# Recognition of a DUF3567 protein by a nanobody

The target is a DUF3567 domain-containing protein from Betaproteobacteria.

Target sequence: MRTIFNSDNYCVVLFPETPQGPAYEIMDKQGRREVFVDGDLAQAFKHKVSALMAEQPGEDEIDQFLAQFDGIMQTKLVFH

Starting nanobody, numbered sequentially along the chain: QVQLQESGGGLVQAGGSLRLSCAVSGITVSTYNMYWYRQAPGKQRELVAIILSSGQIYYADSAKGRFTISRDNTKNTVYLQMDNLKPEDTAVYYCNADRNYRDYWGQGTQVTVSS

Modelled complex:
């Protein structure tokens, strides 16, 4: 697994791709939670991230993108 | 070849409802991930709702409980039902489809919510 983005607000970890496709873990540092993304949603996330990176975004733009995806992925795996 | 055409926007008073449509040609919507985005003046585009090819549905926090995404495979069309509209919902709404780096956008439809 590999960290692909790390800011004061978010960290994104990429897991090795399998025949089922890519998987990510997105850490919301301000919300103190993380979500695991796999399956069809991870494929959609990969495509959107690739399109975003082609625009050479700043850190704030990446944070805003992740915030949108984080809110949509529904918080189901915060174990505290 | 591939075309996404949004419609159903307009002017509506706060508390009202609109139903947006995204009529699609050149691809089969049920095999694509379908999205609604919006962009208000002077703001960044934001994701509003997703319906994945699998049928799984996700909403942004700003849309939960008020907006409903759906699709009609016989009409090859995706909908966004917007209820209890607020002035903050004023934006151009865009339909988006993707699958395996195939990424298609509509031209957008304006929604204006007056107080």
């Amino acid at each position: 697994m590999r960290t692909i983005f790390n800011s004061d607000n978010y960290c994104v970890v990429l897991f090795p791709e399998t025949p089922q496709g890519p998987a990510y873990e997105i850490m919301d540092k301000q919300g103190r939670r993380e979500v695991f993304v796999d399956g069809d949603l991870a494929q959609a996330f990969k495509h959107k991230v690739s399109a975003l990176m082609a625009e050479q975004p700043g850190e704030d733009e990446i944070d805003q993108f992740l915030a949108q995806f984080d809110g949509i992925m529904q918080t189901k795996l915060v174990f505290h | 070849q591939v075309q996404l055409q949004e419609s159903g926007g307009g002017l509506v008073q706060a508390g009202g409802s609109l139903r947006l449509s995204c009529a699609v040609s050149g691809i089969t919507v049920s095999t694509y991930n379908m999205y609604w985005y919006r962009q208000a003046p002077g703001k960044q585009r934001e994701l509003v709702a997703i319906i994945l090819s699998s049928g799984q549905i996700y909403y942004a926090d700003s849309a939960k409980g008020r907006f409903t995404i759906s699709r009609d495979n016989t009409k090859n069309t995706v909908y966004l039902q917007m209820d209890n509209l607020k002035p903050e919902d004023t934006a151009v709404y865009y339909c988006n489809a993707d699958r395996n780096y195939r990424d298609y956008w509509g031209q957008g439809t304006q929604v204006t919510v007056s107080s």

All structures here are computed models of the complex, and every binding outcome is a prediction drawn from them, not a measurement.

## Step 1. Tyr35→Trp

The mutation Tyr35→Trp, in the binder's CDR1, is predicted to boost binding. The tyrosine rests against Lys48 on a target helix. Tryptophan keeps that contact and also reaches target Phe69, probably because its larger ring can span the lysine's hydrocarbon stem and the nearby aromatic side chain.

The binder's framework also engages further: Leu47 and Asp61 form backbone-to-backbone hydrogen bonds with target Gln68 and Gly71, respectively, and Ala60 settles against that glycine. Binder Tyr58 loses its contact with target Ile72, and binder Asp98 its salt bridge with target Lys48. The Trp35 variant becomes the parent sequence.

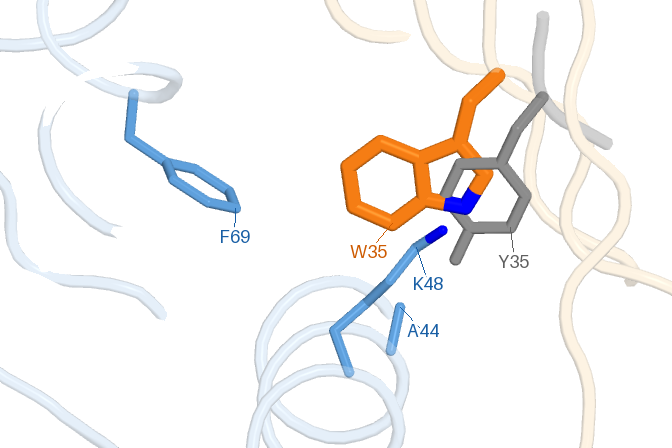
Tyr35→Trp beside target Ala44, Lys48 and Phe69, with the old side chain in gray, the new one in orange and target residues in blue. Only one of the repeated predictions is pictured each time, with dashes for its possible hydrogen bonds; the text goes by what most predictions agree on, which may be fewer bonds.

## Step 2. Asp98→Phe and Tyr101→Asp

With Asp98→Phe and Tyr101→Asp in CDR3, the design scores far below the parent sequence. In the parent, binder Asp98 lies against target Lys48 and binder Tyr101 against target Ser50. The variant has no reliable modeled pose, so its contacts cannot be read. Removing a negative charge beside the lysine and removing an aromatic surface could each be costly. Neither mutation is kept.

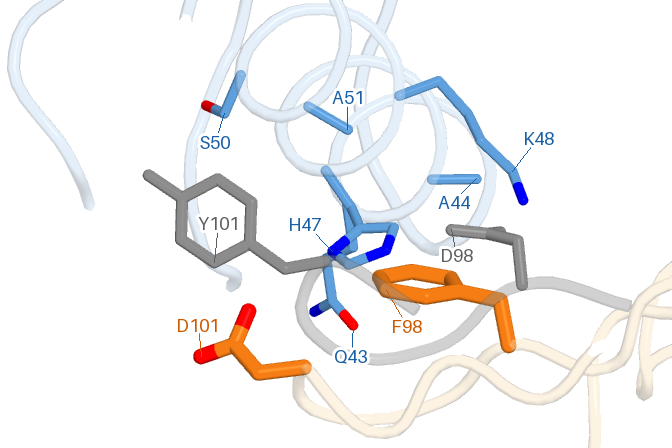
Asp98→Phe and Tyr101→Asp, shown with target His47, Lys48 and Ser50.

## Step 3. Tyr58→Leu and Asn100→Asp

Together, Tyr58→Leu in CDR2 and Asn100→Asp in CDR3 are predicted to boost binding. Where the tyrosine meets only target Leu41, leucine meets both Leu41 and Ile72. A branched aliphatic side chain plausibly fits well between these hydrophobic residues. Binder Trp35 also gains contact with target Ala44.

Binder position 100 only grazes target His47, before and after. The visible change thus centers on Leu58, although the two effects are not separated. Both mutations enter the parent sequence.

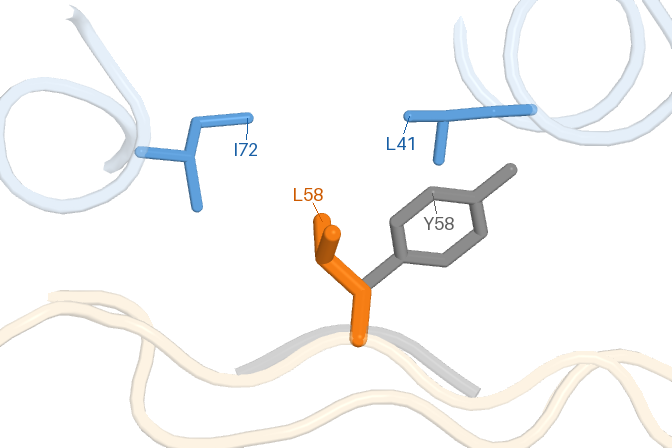
Tyr58→Leu with target Leu41 and Ile72.

## Step 4. Trp35→Tyr, Asp100→Glu and Asp103→Val

The combination of Trp35→Tyr, Asp100→Glu and Asp103→Val is predicted to diminish binding sharply. It gives up the tryptophan that covers target Ala44, Lys48 and Phe69, as well as the salt bridge from binder Asp103, in CDR3, to target Lys48. Binder Asp100 has only a marginal contact to lose. The model finds no dependable placement for the variant. Step 1 suggests that the return to tyrosine contributes, but its share is unknown. The parent sequence stands.

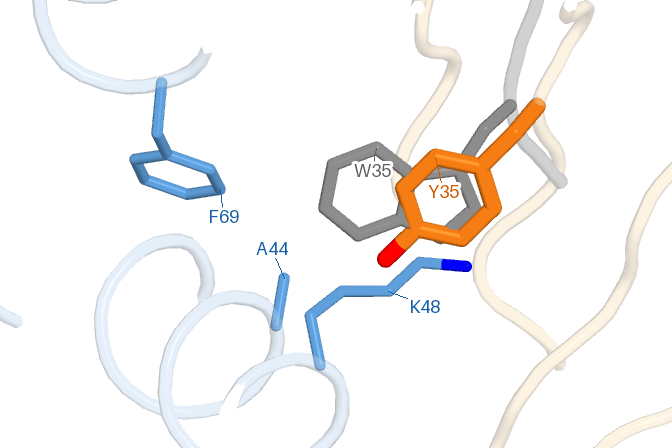
Trp35→Tyr with target Ala44, Lys48 and Phe69.

## Step 5. Leu52→Ile, Gln56→Lys and Asp103→Trp

A variant carrying Leu52→Ile, Gln56→Lys and Asp103→Trp scores well below the parent sequence. In CDR2, binder Leu52 lies against target Asp40 and Leu41, whereas isoleucine, which branches closer to the backbone, retains only Asp40. Binder Gln56 skims both of these target residues; lysine skims only Asp40 and forms no salt bridge.

Binder Trp103 replaces the ion pair with target Lys48 by nonpolar contact with Lys48 and Ala51. That added surface apparently does not make up for the losses, and the set is discarded.

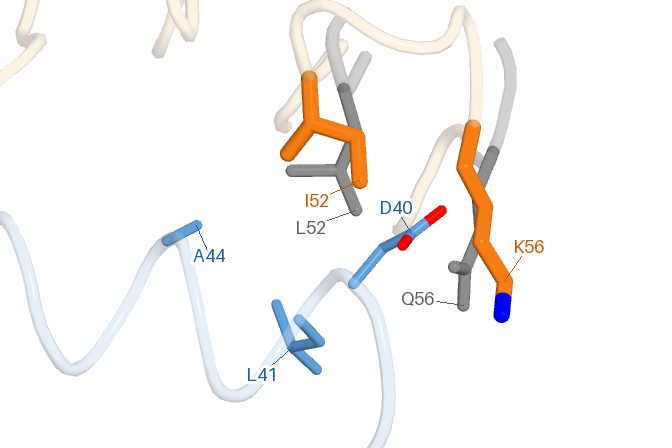
Leu52→Ile and Gln56→Lys near target Asp40, Leu41 and Ala44.

## Step 6. Tyr59→Leu, Asp100→Pro and Asp103→Ile

Predicted binding falls steeply with Tyr59→Leu, Asp100→Pro and Asp103→Ile. Binder position 59, in CDR2, remains peripheral, brushing target Ile72 and now Thr75. Binder Pro100 makes fuller contact with target His47, but Ile103 has only a glancing contact with target Lys48 in place of the salt bridge, and binder Tyr101 leaves target Ser50. Proline restricts the backbone and may reshape CDR3, though the cause is not isolated. The parent sequence is retained.

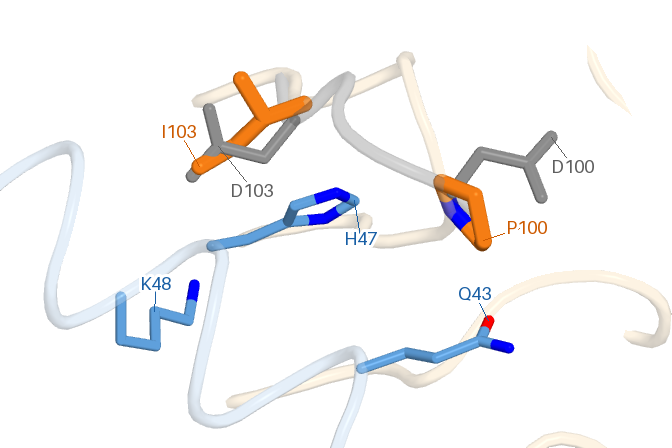
Asp103→Ile and Asp100→Pro near target His47 and Lys48, with the old binder superimposed on the new pose.

## Step 7. Asn33→Trp, Asn96→Tyr and Asp103→Glu

The mutations Asn33→Trp, Asn96→Tyr and Asp103→Glu are predicted to diminish binding greatly. In the parent, Asn33 of CDR1 just reaches target Ala44, while Asn96 of CDR3 hydrogen-bonds to target Lys48 and Asp103 pairs with its charge. All three replacements are larger, and two are aromatic. They may crowd the target helix, but the modeled pose is too uncertain to confirm this. None is carried forward.

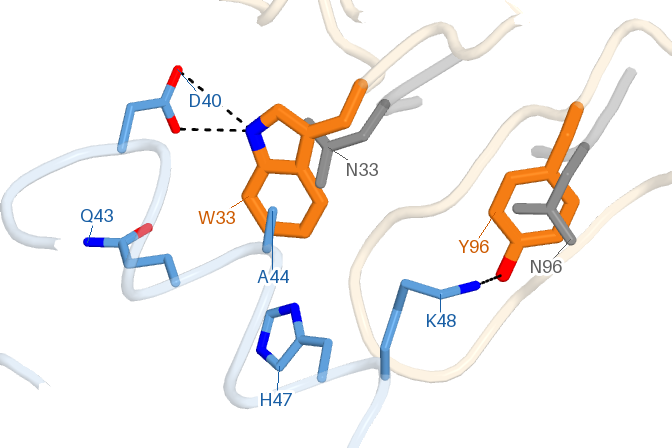
Asn33→Trp and Asn96→Tyr, shown with target Ala44, His47 and Lys48.

## Step 8. Asn33→Ser and Leu58→Asp

Pairing Asn33→Ser with Leu58→Asp gives a design that scores far below the parent sequence. Binder Ser33 grazes target Ala44 just as asparagine does. Binder Asp58, however, loses target Ile72 and keeps only a faint contact with target Leu41. A short, charged side chain is a poor partner for this hydrophobic patch, which makes it the likelier cause and agrees with step 3. Both mutations are dropped.

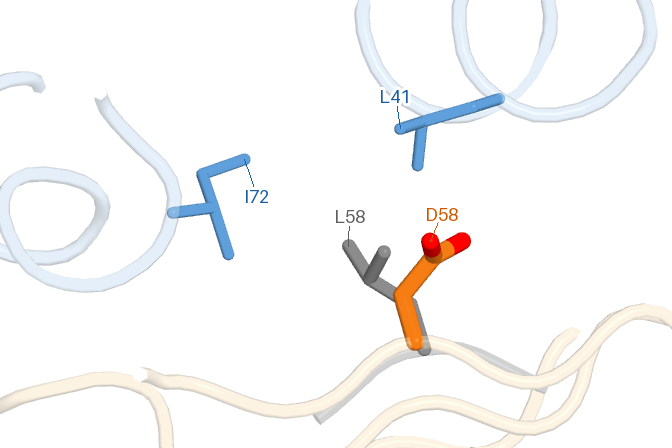
Leu58→Asp with target Leu41 and Ile72.

## Step 9. Leu52→Gln, Gln56→Asn and Asp98→His

A large loss of binding is predicted for Leu52→Gln, Gln56→Asn and Asp98→His. CDR2 loosens from the target: Gln52 only skims target Asp40 and Leu41, Asn56 makes no consistent contact, and binder Ser54 loses its hydrogen bond to Asp40.

In the current parent, binder Asp98 again forms a salt bridge with target Lys48. Histidine contacts target Ala44, His47 and Lys48 but lacks that ion pair. Binder Leu47 gains contact with target Ile72, yet the losses in the two loops seem to dominate. The parent sequence is unchanged.

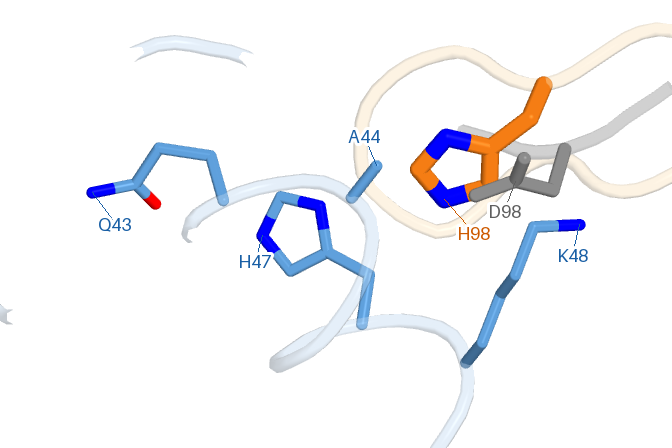
Asp98→His with target Ala44, His47 and Lys48.

## Step 10. Ser54→Thr and Asp98→Tyr

The double mutant Ser54→Thr, Asp98→Tyr also scores far below the parent sequence. Binder Thr54 keeps a hydroxyl but not the hydrogen bond to target Asp40. Binder Tyr98 lies against target Ala44 and His47, giving up Lys48.

Binder Trp35 and Leu47 gain contacts with target Leu41 and Ile72, respectively, but binder Leu52 and Leu58 both lose Leu41, and Leu52 loses target Asp40 too. As in steps 2 and 9, a ring in place of Asp98 accompanies a large decline, although always alongside other mutations. The variant is set aside.

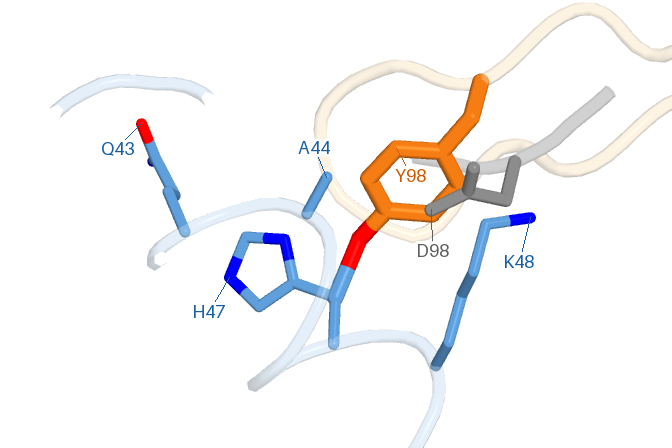
Asp98→Tyr with target Ala44, His47 and Lys48.

## Step 11. Ser54→His and Tyr59→Thr

Ser54→His with Tyr59→Thr is predicted to diminish binding. Histidine preserves the hydrogen bond to target Asp40 and adds close contact with it, while threonine brushes target Ile72 as tyrosine does. These contacts do not explain the decline. The parent sequence stays as it is.

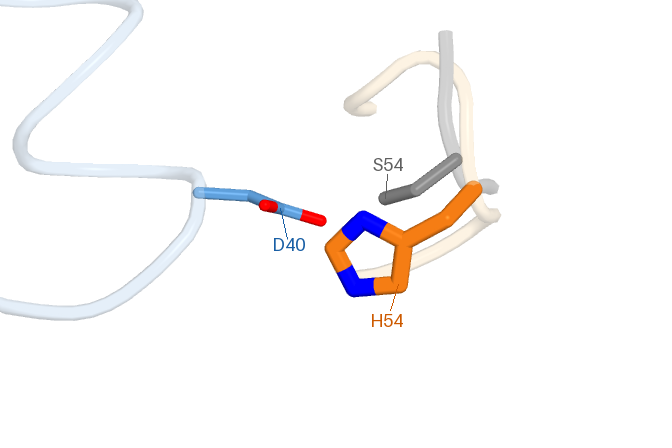
Ser54→His beside target Asp40.

## Step 12. Leu52→Arg, Tyr59→His and Asp100→Ser

Introducing Leu52→Arg, Tyr59→His and Asp100→Ser puts the score far below that of the parent sequence. Of the residues replaced, only Leu52 makes substantial contact, with target Asp40 and Leu41. Arginine could in principle pair with the aspartate, but no trustworthy pose emerges. Together with steps 5 and 9, this suggests that leucine's shape and nonpolar character suit the site. The mutations are not adopted.

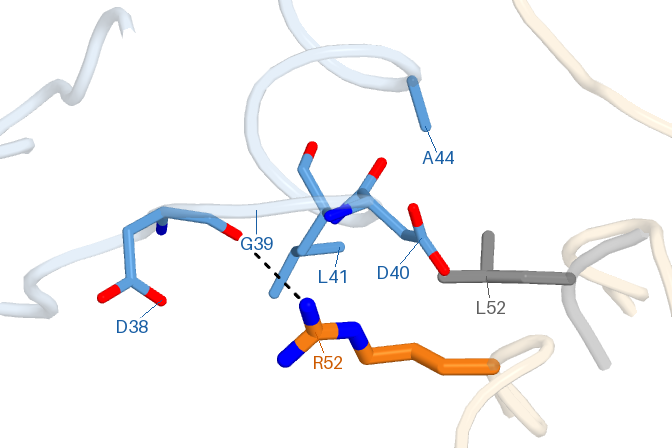
Leu52→Arg with target Asp40, Leu41 and Ala44.

## Step 13. Asn33→Arg and Asn96→Asp

The pair Asn33→Arg and Asn96→Asp is predicted to diminish binding severely. Binder Arg33 goes from a light touch on target Ala44 to firm contact with Ala44 and Asp40, forming a salt bridge with the latter. Binder Asp96 turns the hydrogen bond with target Lys48 into a salt bridge.

The whole binder shifts, however. Its Trp35 leaves target Phe69, and its Tyr37 and Arg45 lose their hold on target Gln68. New contacts from binder Leu47 to target Gln68 and Ile72, and from binder Lys64 to target Thr75, apparently do not compensate. The parent sequence is kept.

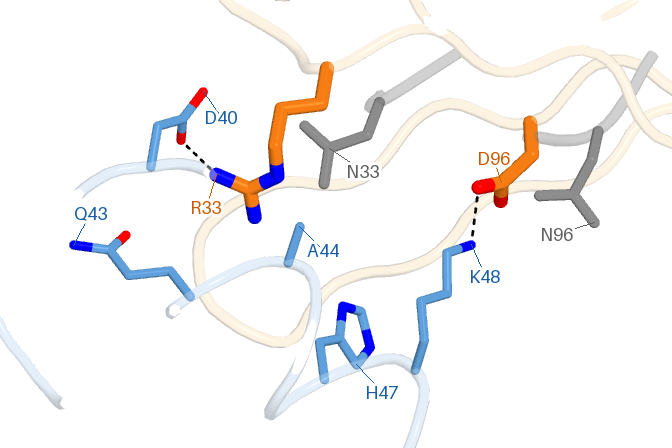
Asn33→Arg and Asn96→Asp with target Asp40, Ala44 and Lys48.

## Step 14. Tyr32→Asn, Ser53→Lys and Asp103→Thr

With Tyr32→Asn, Ser53→Lys and Asp103→Thr, the design scores above the parent sequence. Binder positions 32 in CDR1 and 53 in CDR2 make no lasting target contact in either form. Threonine gives up the salt bridge to target Lys48 and only brushes Lys48 and Ala51.

The contacts offer no clear reason for the gain, but they show that this salt bridge is dispensable here, so its loss alone may not explain steps 4 to 6. All three mutations join the parent sequence.

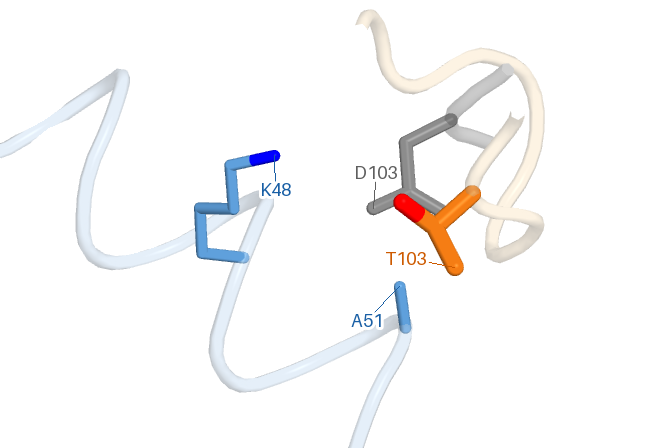
Asp103→Thr with target Lys48 and Ala51.

## Step 15. Asn96→Asp

On its own, Asn96→Asp is predicted to diminish binding greatly. The hydrogen bond to target Lys48 again becomes a salt bridge, and binder Gln44 and Tyr101 gain contacts with target Gln64 and His47, respectively. The contacts alone therefore do not account for the loss. A carboxylate may be costly to strip of water here, especially near the like charge of binder Asp98. This mutation may also underlie part of the decline in step 13. Asn96 is retained.

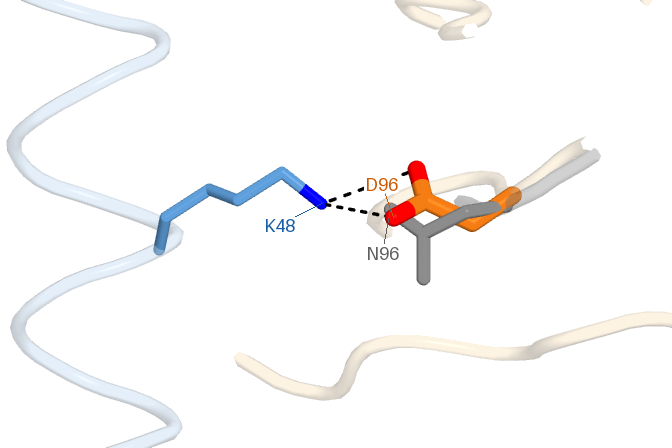
Asn96→Asp beside target Lys48.

## Step 16. Thr103→Val

The single mutant Thr103→Val scores below the parent sequence. Valine, with a methyl in place of the hydroxyl, sits more closely against target Lys48 and Ala51, and binder Leu47 gains target Ile72. Meanwhile binder Asp98 trades its salt bridge with Lys48 for a hydrogen bond and close contact with target His47. A nonpolar neighbor may disturb the polar arrangement around the lysine, which would also fit the hydrophobic replacements in steps 4 to 6. Thr103 stays.

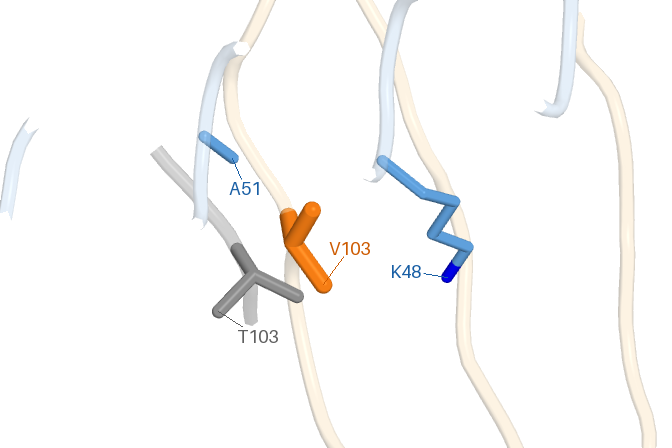
Thr103→Val with target Lys48 and Ala51.

## Step 17. Asn33→Asp, Ser54→Glu and Gln56→Leu

The set Asn33→Asp, Ser54→Glu and Gln56→Leu is predicted to boost binding. Binder Asp33 grazes target Ala44 and His47, as asparagine does. Binder Glu54 lies against target Asp40, replacing a hydrogen bond with a close approach of like charges, and Leu56 loses the glutamine's faint contact with that aspartate. Binder Tyr37 gains contact with target Lys48.

That last contact may help, but the contacts leave the gain largely unexplained, and it is no evidence that the like-charge pairing is favorable. All three mutations are carried forward.

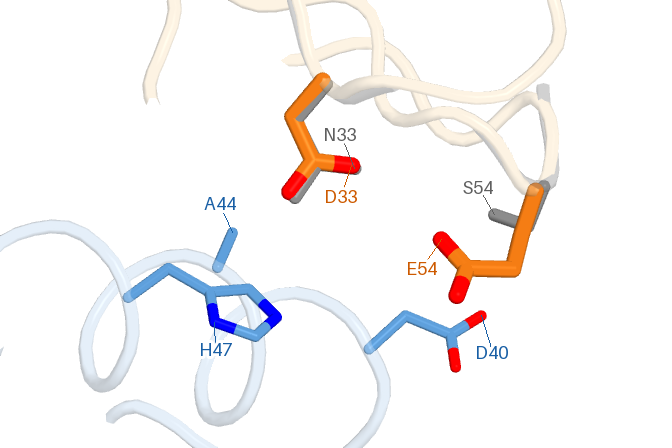
Ser54→Glu and Asn33→Asp with target Asp40, Ala44 and His47.

## The resulting design

The best design overall is that of step 17, which scores far above the starting nanobody and has a confidently modeled interface. It combines Tyr32→Asn, Asn33→Asp, Tyr35→Trp, Ser53→Lys, Ser54→Glu, Gln56→Leu, Tyr58→Leu, Asn100→Asp and Asp103→Thr.

Final sequence: QVQLQESGGGLVQAGGSLRLSCAVSGITVSTNDMWWYRQAPGKQRELVAIILKEGLILYADSAKGRFTISRDNTKNTVYLQMDNLKPEDTAVYYCNADRDYRTYWGQGTQVTVSS

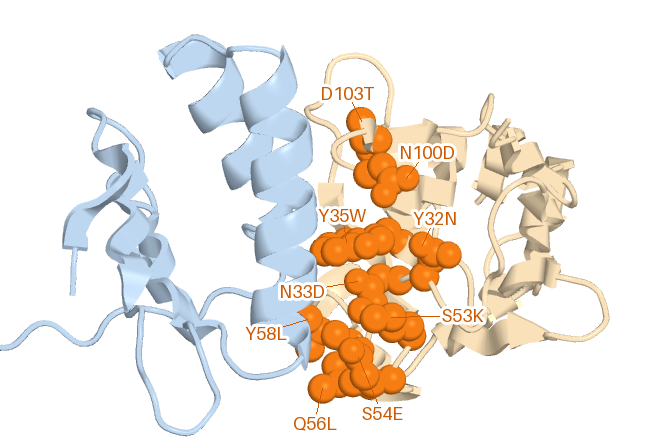
The final complex, with the target in pale blue, the binder in pale orange and side chains that differ from the start as orange spheres.

## What the target asks of a binder

The predictions favor surrounding target Lys48 with both aromatic and polar groups. Binder Trp35 covers it along with target Ala44 and Phe69, and Tyr37 lies alongside. Neutral Asn96 supplies a hydrogen bond and Asp98 a salt bridge, while position 103 does better with threonine than with valine. The single mutations at 35, 96 and 103 give the firmest evidence.

Around target Leu41, the models favor leucines at binder positions 52 and 58, the first also meeting target Asp40 and the second Ile72. Binder Tyr101 rests on target Ser50. The framework carries the remaining interface: Gln44 meets target Gln64 and Ala67, Tyr37 and Leu47 hold Gln68, Leu47 also meets Phe69, and Ala60 and Asp61 engage Gly71.

The predictions disfavor aspartate at binder position 96. With less certainty, since the mutations come in groups, they also disfavor rings at 98, large hydrophobic residues at 103, a negative charge at 58 and the replacement of Leu52. Extra contacts or salt bridges do not in themselves improve predicted binding to this target.